Designing a minibinder for a Chitinophaga transposase domain protein

The target is a transposase InsH N-terminal domain-containing protein from an unclassified Chitinophaga.

Target sequence, possibly one domain of the protein: MSTSDRRIIIATVNWFNEIADANPQIRRLVRYTKAWCDYREFARVDKKMPSGLVLTILVVNNFYSHDRDDIALKETMVNMEYTLSKNFSCGRPTPEQGENLLSSYTNKDYFMKCLSDFISNAKEALKESNGVNACAHWQKNFGDRFPCHLAKNETGNNTATVGLFTGASTNRPWGLKI

Starting binder sequence: MSDDVEELLDLIFNGDSLDADALEILYASYAGEDSTDAEEEFEEKIEKLKKYIKERFGEESFEEIFEYFIKA

The two are predicted to dock like this:
Amino acid sequence: MSTSDRRIIIATVNWFNEIADANPQIRRLVRYTKAWCDYREFARVDKKMPSGLVLTILVVNNFYSHDRDDIALKETMVNMEYTLSKNFSCGRPTPEQGENLLSSYTNKDYFMKCLSDFISNAKEALKESNGVNACAHWQKNFGDRFPCHLAKNETGNNTATVGLFTGASTNRPWGLKI
Amino acid sequence: MSDDVEELLDLIFNGDSLDADALEILYASYAGEDSTDAEEEFEEKIEKLKKYIKERFGEESFEEIFEYFIKA
């Protein structure tokens, strides 16, 4: 690795660490996005997804902050889809370089289709009132690694009220809102 | 790439607990369950990894290795 390449790498890492140390949710969204792309590569081994560096930059540049990670992730992906549909590019976040990290990427149509599917599955999960059924929608994005064995076969209306009391440690501000 | 860097990257990728922890956080967020402990554990693992890399490989090598971790 050349000295010039080393300096560019160091600057990129410093940029990300500064942002992610200030907002830990960003680091989590990056890991969710990587886990999604790993699953899509497992499903189509002949179709490579963007590198982890590209995914990291895309998440940071399209970040939507929300107390709930599932909403933050979905809205970040919605922002990403819009941005990439207008200009499919990803600039290295260093002032001196400006390199388009997607200039050589050959699977744009596959990536954009997978991104559209991700958003659709997340929207369906957010509409679903039954915990097992909602988890199944998320599992379409992440495969069997998504921990649906934790899901409760309960509905979010009358049964959800009982279920939420039995799950009293839920991290929802100001208690349950129906 | 040195044997130490390859060993660290292999540990990161074969140690799937980091991604598994992340996906449990995402599940807890969606399900309305408490994710505080899982979030703290995730951040603790990240800081331990940063510290381990800095101690074993030095500051400049840490940044190089951490980018490979992000890219992978």

Every structure and outcome described here is a model's prediction, and none has been measured in an experiment.

The first variant, E67Y/K71I in the binder's fourth helix, ranks far higher than the starting design. Tyr67 gives up the glutamate's salt bridge to target Arg92, but extends its packing from target Ile9 to Thr12 and Val13. Ile71 touches target Leu53, as the lysine did, adds Val13 and Phe16, and makes backbone hydrogen bonds to Lys34 and Leu53 in place of one to Gly52. This largely nonpolar patch probably suits hydrophobic side chains better than charged ones. Neither mutation can be credited alone, and both carry forward.

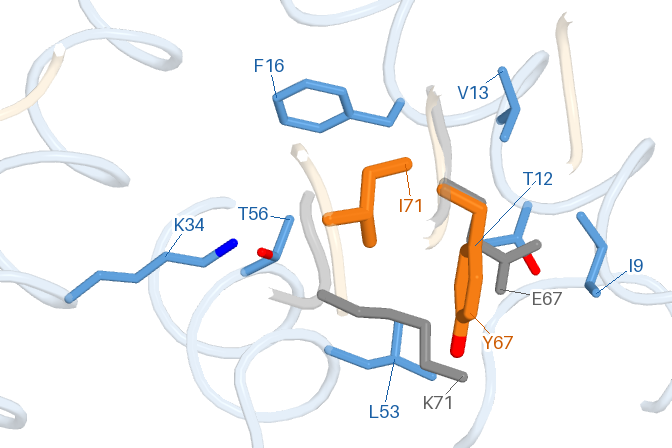
E67Y/K71I near target Ile9, Val13, Phe16 and Leu53, with old side chains in gray, new ones in orange and target residues in blue. In every panel, a dashed line is a polar contact in that particular model; the description keeps to bonds found in a majority of the models.

L26E/Y27L, in the second helix, ranks far lower than the best design so far. Binder Leu26 ordinarily sits among target Tyr32, Leu73, Trp138, Phe142 and Phe146, next to Asp69 and Asp70, while binder Tyr27 hydrogen-bonds to the target's backbone. The variant cannot be placed reliably, but a negative charge in an oily pocket with an acidic rim is a plausible liability, as is losing the tyrosine.

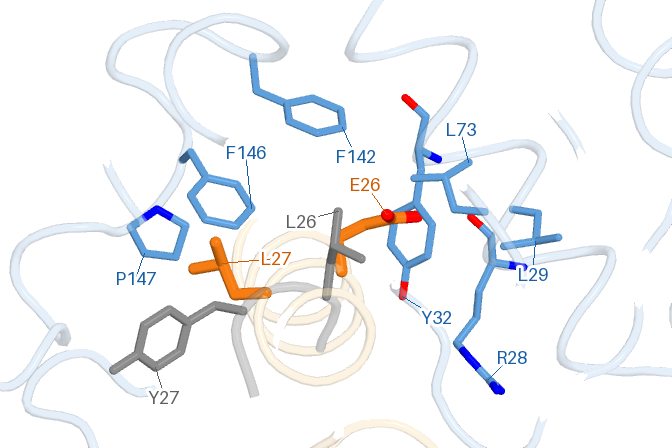
L26E/Y27L overlaid on the earlier pose, near target Tyr32, Leu73, Phe142 and Phe146.

Putting phenylalanine at both positions, L26F/Y27F, also ranks much lower. The rings keep the same packing partners, but binder Phe27 has no hydroxyl, and the hydrogen bonds to the backbone of target Leu150 and Ala151 disappear. The binder also shifts, and its Ser29 stops bonding to target Asp70. Either the missing hydroxyl or the added bulk at position 26 could be responsible.

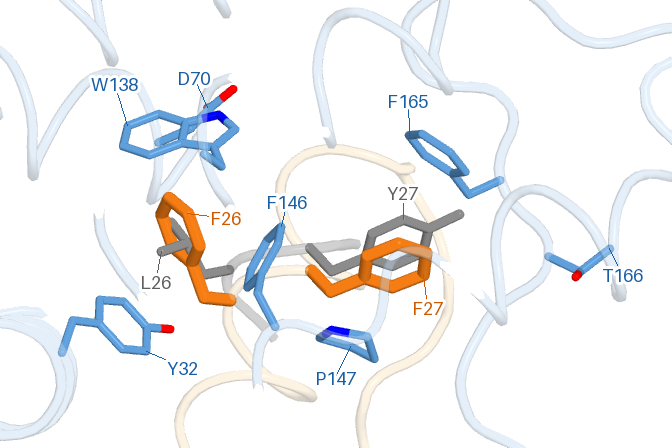
L26F/Y27F among target Tyr32, Asp70, Trp138, Phe146 and Pro147.

With A22S/E64F, the design ranks far lower. Before the change, Ala22 in the binder's second helix rests against target Tyr32, and Glu64 in its fourth touches target Met1 and pairs with Arg6. Serine makes a small nonpolar contact more polar, and phenylalanine cannot form a salt bridge. Both may hurt, though there is no dependable pose in which to check.

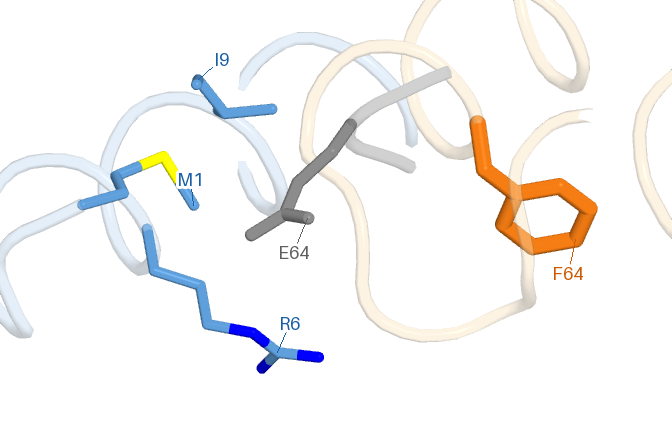
E64F superimposed on the earlier pose beside target Met1, Arg6 and Ile9.

E60G/F66S shrinks two side chains in the fourth helix and ranks much lower. Binder Glu60 had a backbone hydrogen bond to target Arg6, and binder Phe66 lay against target Val13 and Asn17. Neither replacement holds a lasting contact, and binder Tyr67 loses target Val13 as well. Glycine and serine are also relatively poor helix formers, which may compound the loss of packing.

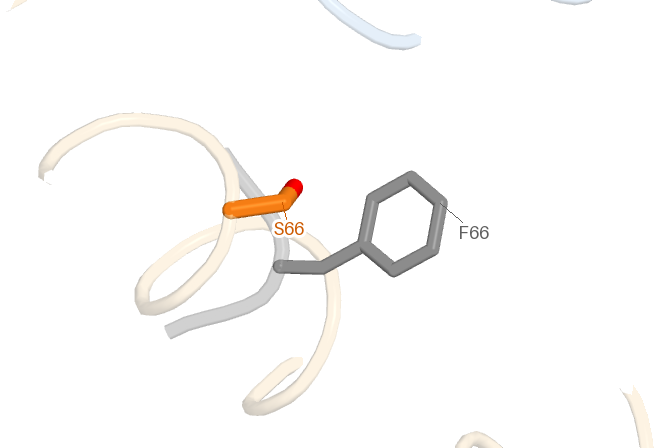
F66S with the old binder overlaid on the new pose and no target residue near enough to draw.

The pair E7Y/A72P ranks far lower too. Position 7, in the binder's first helix, has no stable contact with either side chain. At the binder's tip, Ala72 only grazes target Lys34, Gly52 and Leu53, whereas Pro72 settles against target Phe16, and neighboring binder Ile71 comes away from target Leu53. Proline's constrained backbone may be rearranging the end of the helix.

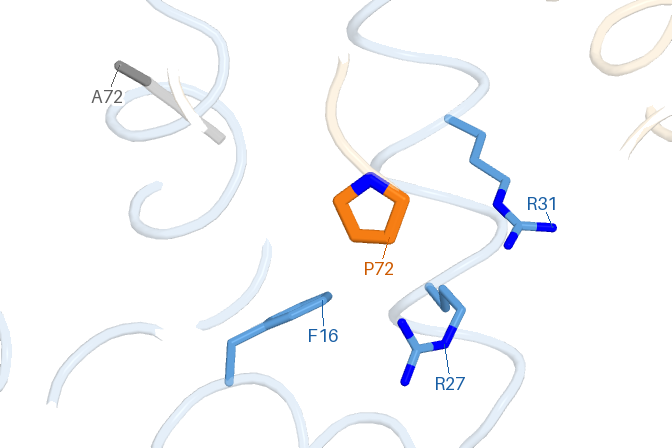
A72P near target Phe16, Arg27 and Arg31, with the old binder overlaid on the new pose.

D16R/I70L comes out about level with the best design so far and is not kept. Binder position 16, in a loop, only skims target Arg145 whichever charge it carries. Binder position 70 hydrogen-bonds to target Arg31 and Lys34 through its backbone, which leucine does just as isoleucine did. The tolerance probably reflects how little these contacts ask of the side chains.

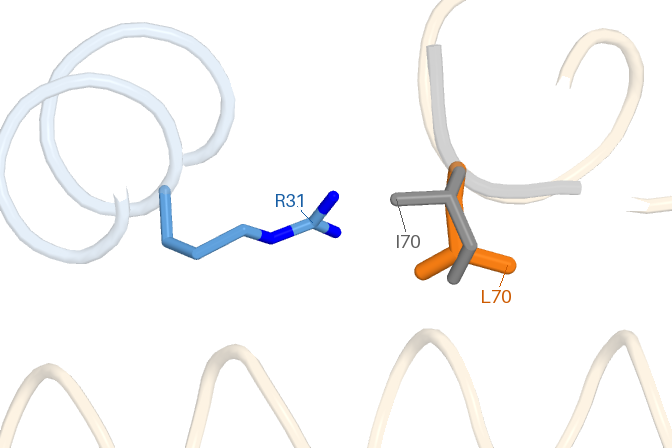
I70L beside target Arg31.

In the third helix, E41Q/K45W ranks far lower. Neither binder position has a consistent target contact before or after, so direct contacts do not explain the result. The binder does move, and its Phe42 loses target Arg31, which suggests an indirect effect on how the helix sits.

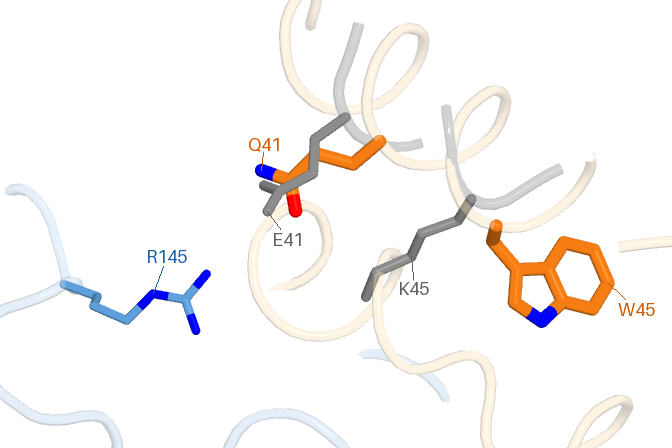
E41Q/K45W and target Arg145, with the old binder superimposed on the new pose.

E43A/A72P ranks lower, though by a more moderate margin. Glu43, in the binder's third helix, touches target Pro24 and forms a salt bridge with Arg27, and alanine does neither. Binder Pro72 makes only glancing contact this time, but the backbone hydrogen bond between binder Ile71 and target Leu53 is again lost. Either mutation could account for the drop.

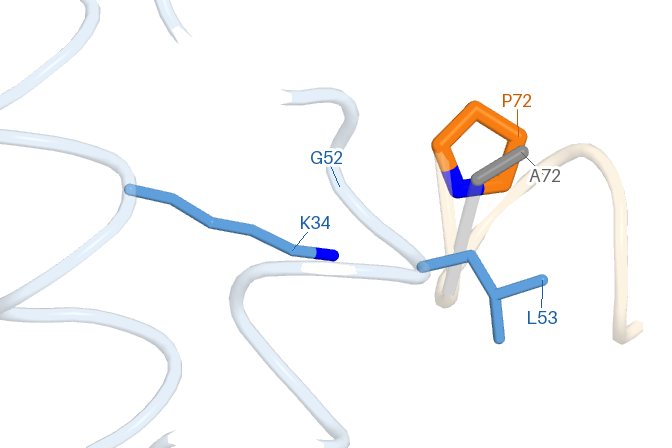
A72P next to target Lys34, Gly52 and Leu53.

The ranking is essentially unchanged by F62Y/Y67M in the fourth helix, so the pair is set aside. Binder Tyr62 turns a faint contact with target Asn17 into a hydrogen bond, and binder Met67 covers target Ile9, Thr12 and Val13 as the tyrosine did, suggesting that this patch does not require a ring. Binder Ile71 loses its hold on target Leu53 here too, so that loss need not lower a design's rank.

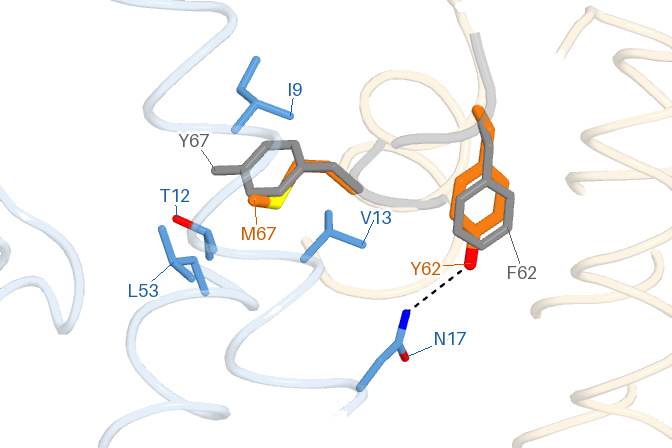
F62Y/Y67M along target Ile9, Thr12, Val13 and Asn17.

K50G/E64Y ranks far lower. It removes the side chains behind the salt bridges from binder Lys50 to target Asp21 and from binder Glu64 to target Arg6, and puts a flexible glycine in the third helix. No trustworthy pose emerges, so lost charge pairing and a less stable helix remain possible explanations only.

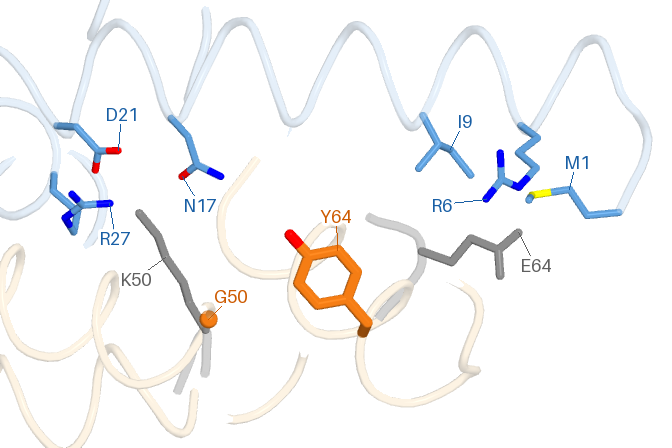
K50G/E64Y overlaid on the earlier pose, near target Met1, Arg6, Asp21 and Arg27.

E60K/E63M, both in the fourth helix, likewise ranks much lower. In the best design so far, binder Glu60 bonds through its backbone to target Arg6, and binder Glu63 lies across target Ile10 and Val13. The variant's placement is too uncertain to read new contacts from, although a lysine near that arginine could be repelled.

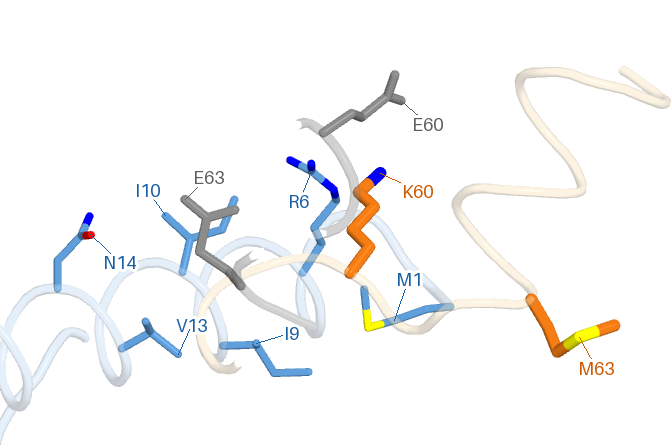
E60K/E63M placed on the earlier pose beside target Arg6, Ile10 and Val13.

Combining that methionine with a tryptophan, E43W/E63M, also ranks far lower. Binder Met63 retains target Ile10 and Val13. Binder Trp43 presses against target Pro24, Arg27 and Pro173 but forfeits the salt bridge to Arg27, and binder Glu39 loses its own bridge to target Arg28. Extra packing may be a poor trade for charge pairing here, though the methionine could share the blame.

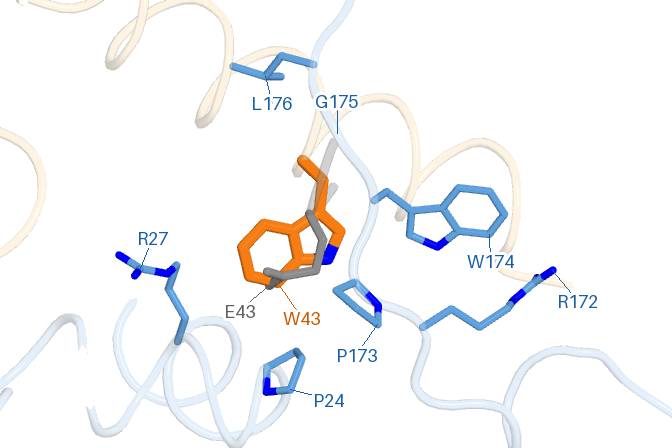
E43W with target Pro24, Arg27 and the loop from Arg172 to Leu176.

F42L/K45Q, in the third helix, ranks much lower. Binder Phe42 spans target Arg27, Arg28 and Arg31, while leucine reaches only Arg31, and binder position 45 has no lasting contact either way. The pose moves, separating binder Ile25 from target Arg28 and breaking binder Asp19's salt bridge to target Arg31, although binder Asp16 gains one with target Arg145. A flat ring plausibly fits along these arginines better than a branched side chain.

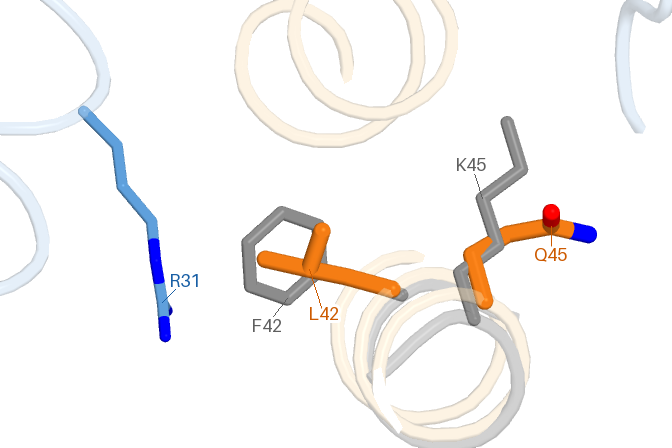
F42L/K45Q near target Arg31, with the old binder overlaid on the new pose.

A far lower rank also follows L23M/I70N. In the second helix, binder Met23 keeps the leucine's contacts with target Phe142, Arg145 and Phe146, exchanging Ala35 for Tyr32. Binder Asn70 loses the backbone hydrogen bonds to target Arg31 and Lys34 and merely brushes the surface. Since leucine was tolerated at position 70, a hydrophobic side chain may help hold that backbone in place.

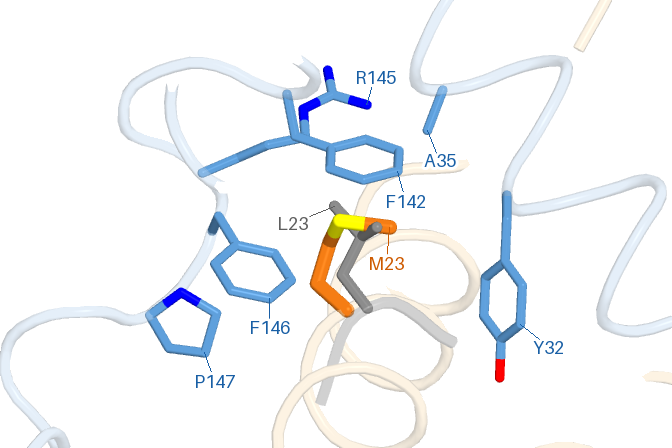
L23M among target Tyr32, Ala35, Phe142, Arg145 and Phe146.

L23R/S29P, in the second helix, ranks higher and becomes the best design so far. Binder Arg23 leaves the leucine's site around target Phe142 and Phe146 to lie against Pro147 and Trp174, and arginine's long, flat-tipped side chain often suits such rings. Binder Pro29 trades the serine's hydrogen bonds to target Asp69 and Asp70 for packing against Arg68. As the pose adjusts, binder Ala22 gains a backbone hydrogen bond to target Tyr32, and binder Tyr27 bonds to the backbone of target Pro147. The benefit may come from this reseating as a whole, and both mutations carry forward.

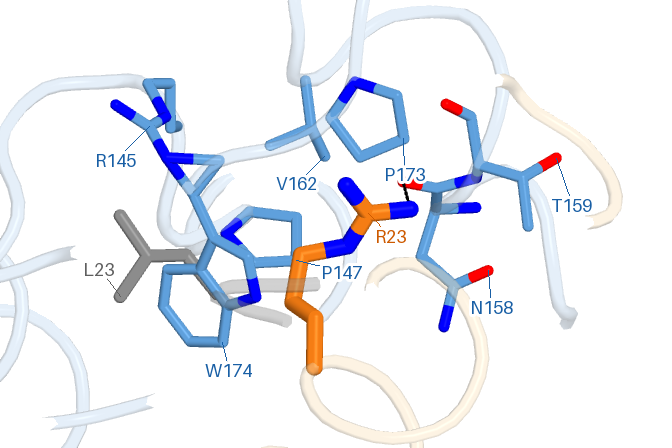
L23R near target Arg145, Pro147, Pro173 and Trp174.

On that background, Y27I/F42E ranks far lower. Binder Tyr27 had packed against target Cys135, Phe146 and Leu150, among others, while bonding to the backbone of Pro147 and Ala151. Binder Phe42 had rested on target Arg27 and Arg28. Glutamate might seem a natural partner for those arginines, but the variant has no reliable pose, possibly because the shapes of the lost rings matter more than the added charge.

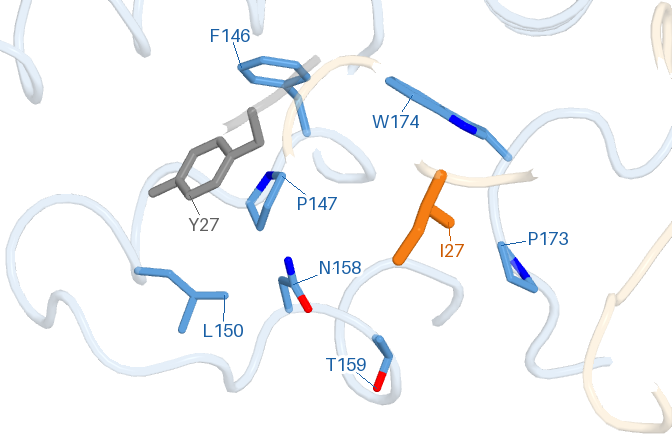
Y27I overlaid on the earlier pose, near target Phe146, Pro147, Leu150 and Trp174.

The best design overall carries L23R/S29P/E67Y/K71I. It ranks far higher than the start, and its interface is predicted with confidence.

Final binder sequence: MSDDVEELLDLIFNGDSLDADAREILYAPYAGEDSTDAEEEFEEKIEKLKKYIKERFGEESFEEIFYYFIIA

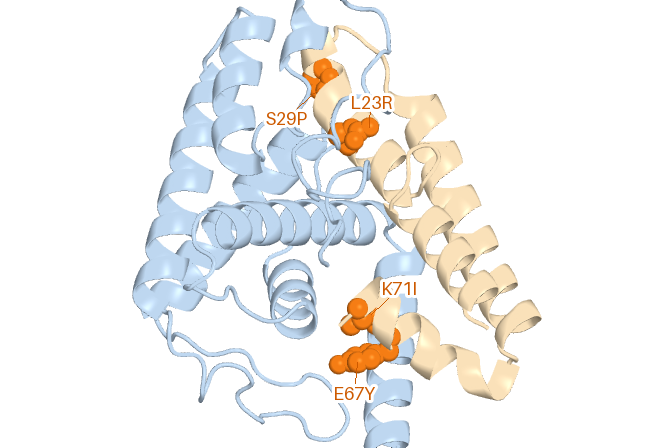
The final complex, with the target in pale blue, the binder in pale orange and the L23R/S29P/E67Y/K71I side chains as orange spheres.

The predictions favor a binder that engages this target through three helices. On the fourth, they favor large hydrophobic or aromatic side chains at positions 66, 67 and 71, covering target Ile9, Val13, Phe16 and Leu53, with methionine apparently able to replace Tyr67 and leucine to replace Ile70. On the second, they favor Leu26 in the target's aromatic pocket and Tyr27 for both packing and hydrogen bonding, with Arg23 and Pro29 together reaching target Trp174 and Arg68. On the third, they favor Phe42 against target Arg27 and Arg28, Glu43 beside target Pro24, and a positive Lys50 opposite target Asp21.

The predictions disfavor variants that replace binder Leu26, Tyr27 or Phe42, remove the glutamates at 43, 60, 63 or 64, put small polar residues at 66 or 70, introduce glycine into a helix, or end the chain in proline. Because every mutation was made with a partner, these preferences are firmer for the pairs than for any single position.